# Side-chain edits in a nanobody against a dioxygenase ferredoxin

A binder that covers a charged surface displaces water from it and must offer something in return. The site considered here, on the ferredoxin subunit of the naphthalene 1,2-dioxygenase system from Pseudomonadota, poses this problem with a mix of carboxylates, exposed backbone, nonpolar side chains and an arginine. All structures and effects are computed rather than measured, with each outcome resting on how a structure prediction rates the interface.

Target sequence: MTTNWIDAAAQDDVPQDDVIGLAIAGRDIALYGVDGEVFATDNICTHGHARLCDGFLDGHEIECPLHQGKFDVRSGQPTCAPVTEALRSYPVKIVGGRVWLAFD

Starting nanobody (VHH): QLQLVETGGGLVKPGGSLRLSCVVSGFYKYIRLLAWVRQAPGKELEWVSSIDLEEDRTYYEDSVKGRFTISTDNAKNTLYLQMSSLKPEDTAVYYCARAKLGRLEFHYWGQGTQVTVSS

Structure prediction before any mutation:
């Protein structure tokens, strides 16, 4: 079975202890840099539909800028009200200085 | 990673003008909000102006409206602050920063450039 990996961004474009948003393969994706690792989730908060790339990253928690709900960026799971619905998270690998994401 | 380098500060007389520049290296194309903030001697950081590159909107603190203009040259990854009608109370270290929506907290700062307005 072949996983469909898509070249998303330069590794150097992913900030340390912060988040960026990008459109890739028709999806709005957030990329997070934490402790030298890269994580990926949907960029749209499940509660208020604000973009998470406009929010605040603290450790592995991303805070939505609209109603301050929080998610774990590693799993997409909610960690703080008012959010109750998980984000989709995506597998990430770093190859040749590039960030690759797997969809489906 | 993101680096911001401010230049263009100096000593000017009241009523004078300066243009500050901030060259941004790193992930400029992903930045939505850039801001100028300042810190006068012995005072807290004060937000001065922001630009929303996605909506092409600018915002100014009341005391600088009509005197300061924020702008960018995205081909050069550069943020500007054109300051005119400068007053002694504008004396401060000026920083450019990546800003976020919904808070006055700023991420990623430059080293600052000194502006001194004195007769």
């Amino acid at each position: 079975m072949t996983t469909n990996w898509i070249d998303a961004a330069a590794q150097d474009d992913v900030p340390q202890d912060d988040v960026i948003g990008l459109a890739i393969a028709g999806r709005d994706i957030a990329l997070y840099g934490v402790d030298g690792e890269v994580f990926a989730t949907d960029n749209i908060c499940t509660h208020g539909h604000a973009r998470l790339c406009d929010g605040f990253l603290d450790g592995h928690e991303i805070e939505c800028p609209l109603h301050q709900g929080k998610f774990d960026v590693r799993s997409g799971q909610p960690t703080c009200a008012p959010v109750t619905e998980a984000l989709r998270s995506y597998p990430v690998k770093i190859v040749g200085g590039r960030v690759w994401l797997a969809f489906d | 990673q993101l680096q911001l380098v401010e230049t263009g500060g100096g000593l000017v007389k009241p009523g004078g003008s300066l243009r500050l520049s901030c060259v941004v290296s790193g992930f400029y194309k992903y930045i939505r909000l850039l801001a100028w903030v300042r810190q006068a001697p012995g005072k807290e950081l004060e937000w001065v102006s922001s630009i929303d590159l996605e909506e092409d909107r600018t915002y100014y603190e009341d005391s600088v409206k009509g005197r300061f203009t924020i702008s960018t040259d995205n081909a050069k990854n550069t943020l500007y602050l054109q300051m005119s009608s400068l007053k002694p109370e504008d004396t401060a270290v000026y920083y450019c920063a990546r800003a976020k929506l919904g808070r006055l907290e700023f991420h990623y700062w430059g080293q600052g450039t000194q502006v001194t307005v004195s007769s």

Numbering is sequential along each chain and follows no antibody scheme. Each variant is made from, and compared with, the working design, meaning the best so far. All edits are in the binder, and target residues are marked as such.

## The CDR3 turn and CDR1

G102P replaces a CDR3 glycine that has no steady contact with the target. The variant is predicted to bind more weakly and is set aside. It has no reliable pose, so contacts offer no explanation, though proline may restrict the loop unfavorably in this sequence.

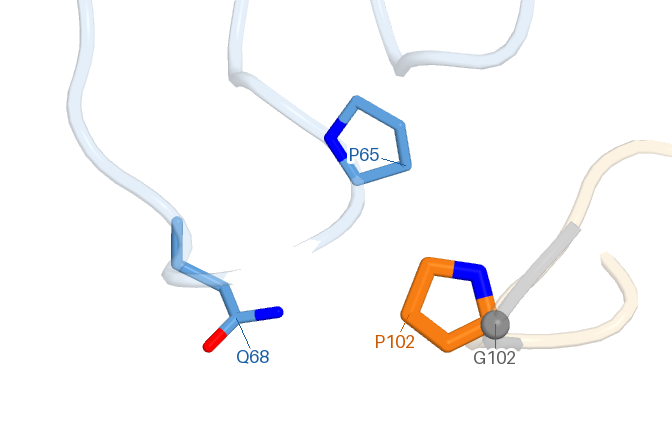
G102P near target P65 and Q68, with the old residue gray, the new one orange and the target blue. In every panel, a dashed line is a polar contact in that particular model; some don't hold up in repeat predictions, and the text doesn't count them.

F27Y adds a hydroxyl to a CDR1 ring that rests against target D13 and P15. Predicted binding is essentially unchanged, and F27 stays. Tyrosine keeps those contacts and also reaches target I20, to no evident benefit.

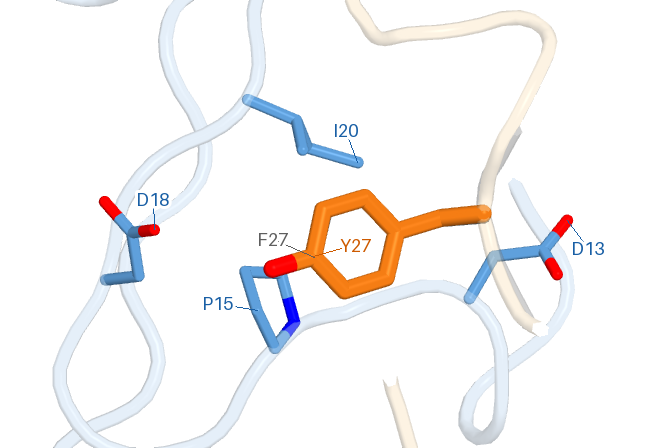
F27Y with target D13, P15, D18 and I20.

## CDR2 and the base of CDR3

E54I/H107K changes a CDR2 glutamate that forms a salt bridge with target R51 and a CDR3 histidine that grazes target D18 and F56. The result is a better predicted binder and becomes the working design. Binder I54 only brushes target R51, while K107 hydrogen-bonds to the backbone of target D17. Binder K100 also gains a hydrogen bond to the backbone of target C53, and Y108 gains one to target D18. A flexible, positive donor plausibly suits this acidic strand, but the pair alone cannot show which edit helps.

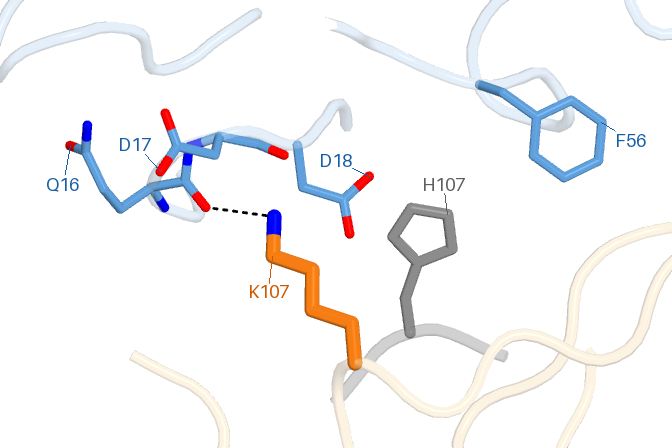
H107K with target Q16, D17, D18 and F56.

K107H restores histidine in place of the lysine bonded to the backbone of target D17. This variant is predicted to bind more weakly, so K107 stays. No dependable pose emerges. Because binder I54 is still present, the comparison isolates the lysine as useful, probably through its charge or its reach to the backbone.

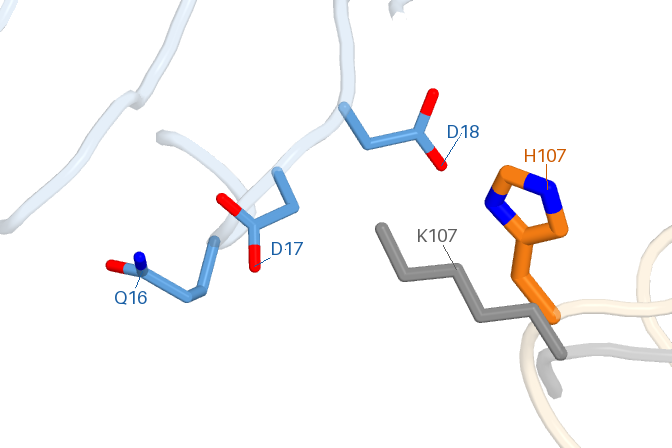
K107H with target Q16, D17 and D18.

F106A/K107F alters a phenylalanine with no lasting target contact, along with the same lysine at target D17. The pair gives a poorer predicted binder and is dropped. Its placement on the target is uncertain. Loss of the lysine would fit the preceding result, although alanine may also disturb the loop.

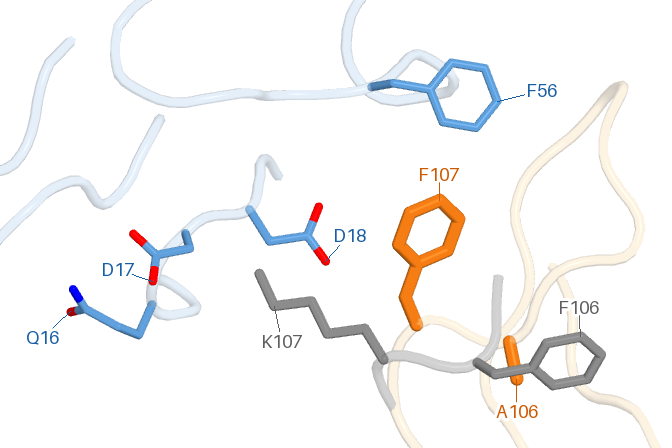
F106A/K107F with target Q16, D17, D18 and F56.

K107R/Y108F exchanges the lysine at target D17 and the tyrosine that hydrogen-bonds to target D18. Predicted binding is weaker, and neither edit is kept. R107 bonds to the backbone of target L57 instead, while F108 lies against target D18 with no hydroxyl to offer. Either change could be responsible, so keeping a positive charge at position 107 does not by itself protect the pair.

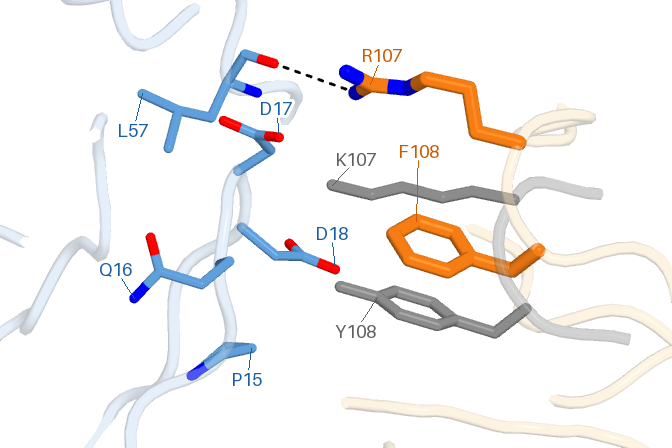
K107R/Y108F with target P15, Q16, D17, D18 and L57.

R98E reverses the charge of an arginine that forms a salt bridge with target D18. The variant is a poorer predicted binder, and R98 is retained. The prediction settles on no clear pose, plausibly because an attraction to the aspartate has become a repulsion.

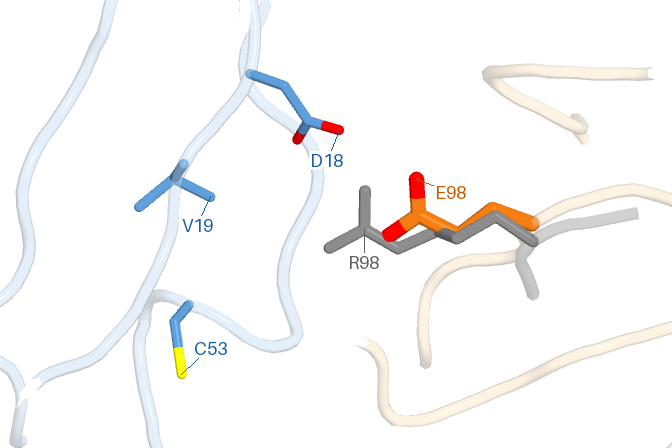
R98E with target D18, V19 and C53.

## CDR1 and CDR3 across the site

Y30K/R103I replaces a CDR1 tyrosine lying against target D13 and I20, and a CDR3 arginine that rests on target F56 and pairs with target E63. The variant is predicted to bind far more weakly and is discarded. It cannot be placed with confidence. The cost may come from lost aromatic packing, the lost salt bridge or both.

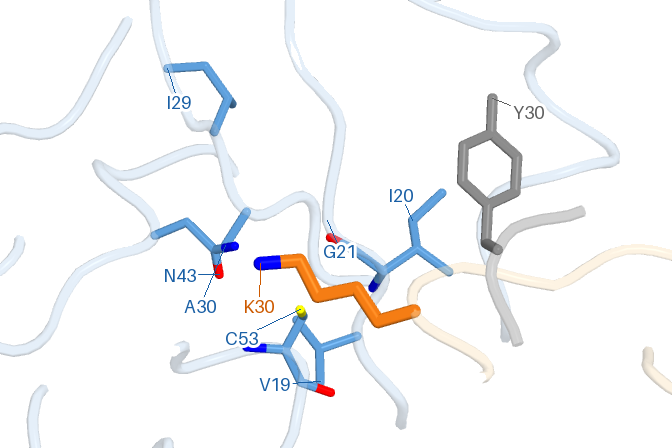
Y30K, overlaid on the earlier design's pose, with target residues including V19, I20 and G21.

R32K/R98Y edits two arginines. Binder R32 pairs with target D54 while sitting near the like charge of target R51, and R98 pairs with target D18. A far poorer predicted binder results, so both arginines stay. There is no trustworthy pose to inspect. Tyrosine cannot form a salt bridge, and lysine may miss arginine's bonding geometry, but their effects are not separated.

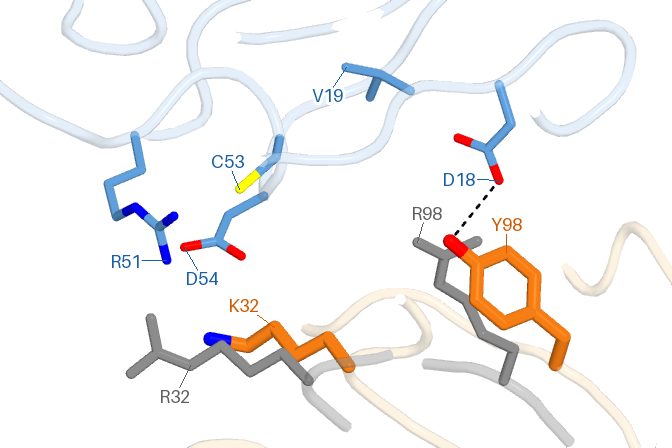
R32K/R98Y with target D18, V19, R51, C53 and D54.

E105R reverses the charge of a CDR3 glutamate that makes no consistent target contact. This variant is predicted to bind more tightly and becomes the working design. R105 lies against target F56 and forms a salt bridge with target E63. Nearby, binder L101 gains a backbone-to-backbone hydrogen bond with target D54, K100 settles against target G55, and K107 meets target D18. Binder R103 leaves target F56, and Y108 loses its hydrogen bond to target D18. Arginine probably suits this spot because it can cover an aromatic ring and pair with an acid that glutamate would repel.

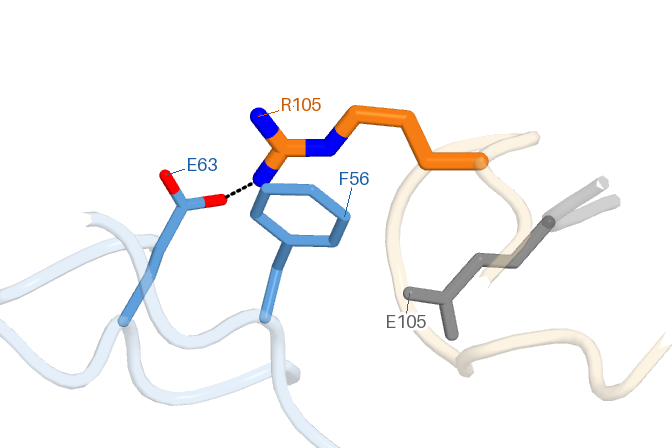
E105R with target F56 and E63.

F27M puts a flexible side chain in place of the ring that now touches target D13, P15 and I20. The variant is predicted to bind about as well, and the working design keeps F27. Of those partners, methionine retains only P15, while binder Q1 gains a backbone-to-backbone hydrogen bond with target D12. Together with F27Y, this suggests that the exact packing here matters little.

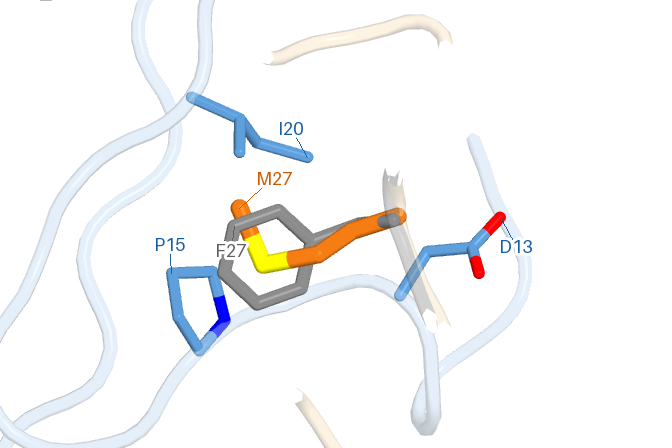
F27M with target D13, P15 and I20.

## The surface around target D54 and P65

L101H replaces a leucine that fits against target D54 and P65 and bonds to the former through the backbone. Predicted binding weakens, so L101 stays. Histidine still touches target D54 but loses the backbone bond and the contact with target P65. Binder K100 also stops packing against target G55, and Q1 loses its bond to the backbone of target Q16. The polar ring may seat the loop less snugly than leucine does.

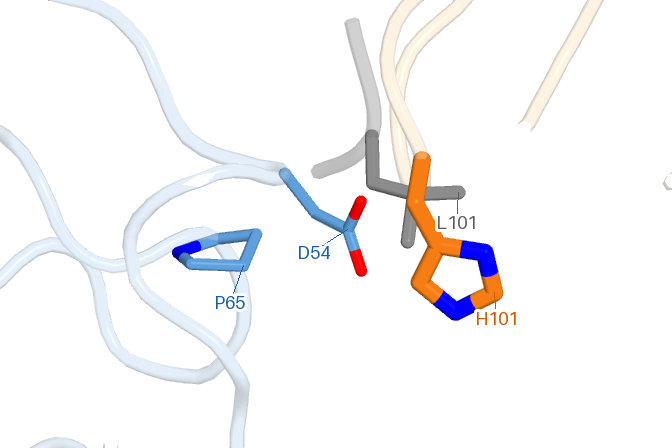
L101H with target D54 and P65.

G102P/F106L changes residues that only skim target P65 and F56, respectively. The pair makes a better predicted binder, and both edits are carried forward. P102 now sits against target P65, L106 remains marginal at target F56, and binder R103 loses its salt bridge with target E63. Proline may add nonpolar contact and steady the turn. Since G102P alone is unfavorable in the starting design, any benefit from it presumably depends on F106L or the intervening edits, and F106L could itself account for the gain.

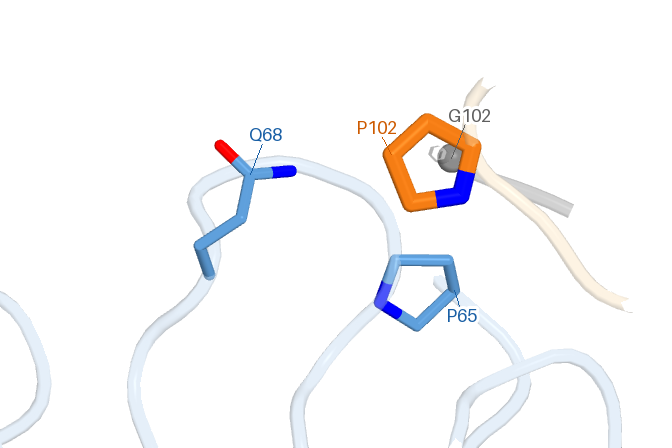
G102P with target P65 and Q68.

R32E/I54W replaces the arginine paired with target D54 and the isoleucine that brushes target R51. The variant is predicted to bind far more weakly and is not kept. E32 puts a negative charge beside target D54, and binder W54 finds no stable contact. Turning a salt bridge into a repulsion is the likelier cause, though the tryptophan may contribute.

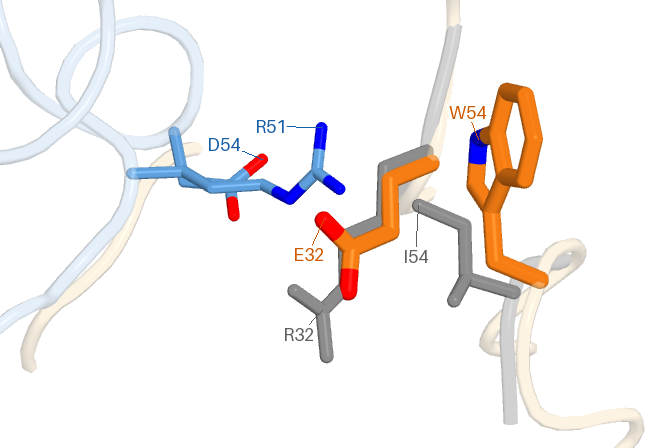
R32E/I54W with target R51 and D54.

## The target strands around D18 and F56

R98F/Y108W changes the arginine that pairs with target D18 and bonds to the backbone of target V19. It also enlarges the tyrosine that touches target D18 and bonds to the backbone of target Q16. This is a far poorer predicted binder, and both edits are dropped. No reliable pose is found. Loss of the arginine's charge would fit the other variants at position 98, although tryptophan's bulk cannot be excluded.

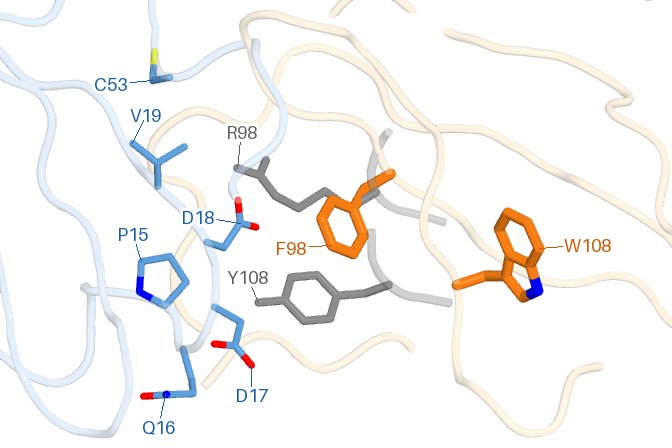
R98F/Y108W, overlaid on the earlier design's pose, with target P15 through V19 and C53.

Y108K replaces that same tyrosine at target Q16 and D18, this time alone. The variant is predicted to bind more tightly and becomes the working design. K108 has no persistent target contact, so direct contacts do not explain the gain. Longer-range attraction to the acidic surface is one possibility.

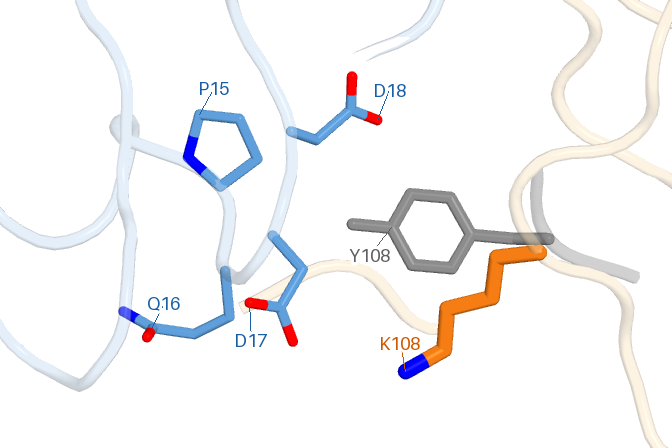
Y108K with target P15, Q16, D17 and D18.

K100T shortens a lysine that pairs with target D18, bonds to the backbone of target C53 and G55, and lies along target G55 and F56. Weaker predicted binding follows, and K100 is retained. Threonine preserves the packing but loses the salt bridge and hydrogen bonds, which points to the lysine's charged tip as the valuable part.

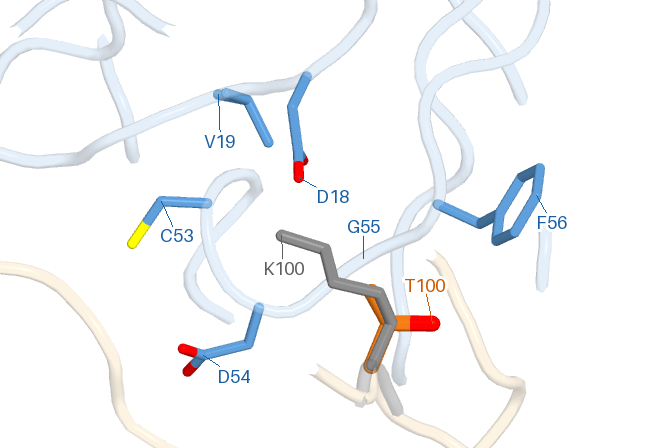
K100T with target D18, V19, C53, D54, G55 and F56.

R32K/R105Y replaces the arginine paired with target D54 and the arginine that spans target F56 and E63. The variant is predicted to bind far more weakly, leaving the working design unchanged. Its pose is unresolved. Tyrosine cannot reproduce the salt bridge to target E63, and both variants containing R32K fare badly, but neither edit is tested alone.

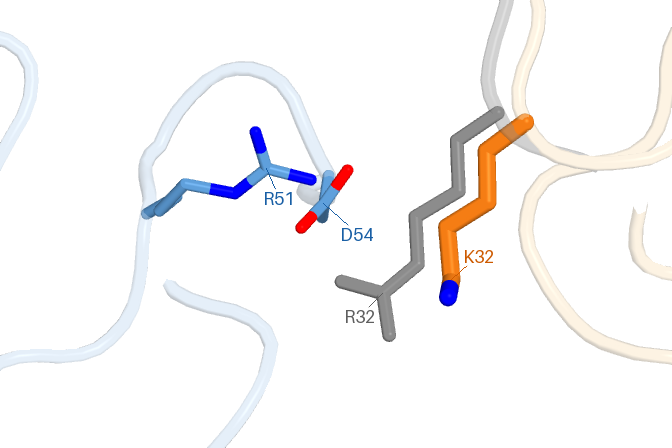
R32K with target R51 and D54.

## The whole interface

The best design overall carries E54I/G102P/E105R/F106L/H107K/Y108K. It is predicted to bind far more tightly than the starting nanobody, and its interface is modelled with confidence.

Final sequence: QLQLVETGGGLVKPGGSLRLSCVVSGFYKYIRLLAWVRQAPGKELEWVSSIDLIEDRTYYEDSVKGRFTISTDNAKNTLYLQMSSLKPEDTAVYYCARAKLPRLRLKKWGQGTQVTVSS

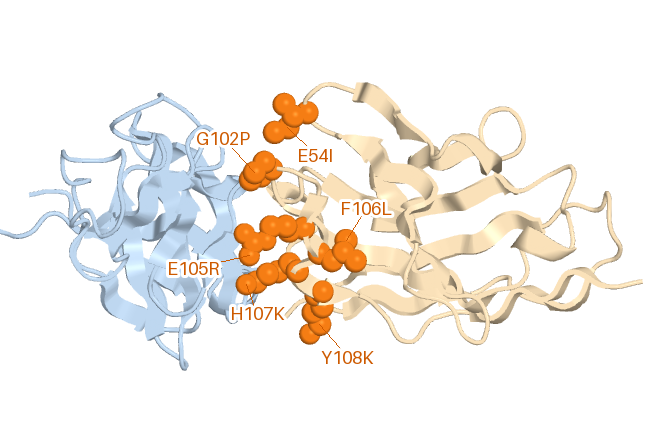
The final complex, with the target pale blue, the binder pale orange and side chains that differ from the start as orange spheres.

The predictions favor long, positive side chains that reach the target's carboxylates and exposed backbone. Binder R98 and K100 converge on target D18, R105 joins target F56 to E63, and K107 bonds to the backbone of target D17 and L57. Single edits support each of these choices. Arginine also appears preferred at binder position 32, opposite target D54, though that evidence comes only from paired edits. At position 108, lysine is favored over tyrosine even without a fixed partner.

Around these charges, the predictions favor leucine over histidine at binder position 101, and P102 against target P65 when accompanied by L106 and the earlier retained edits. In CDR1, Y30 covers target D13 and I20 and is prudently kept, while position 27 accepts phenylalanine, tyrosine or methionine. The changes to avoid are acidic side chains facing target D18 or D54, a short neutral residue at position 100, and combinations that trade the salt-bridging arginines for aromatic rings.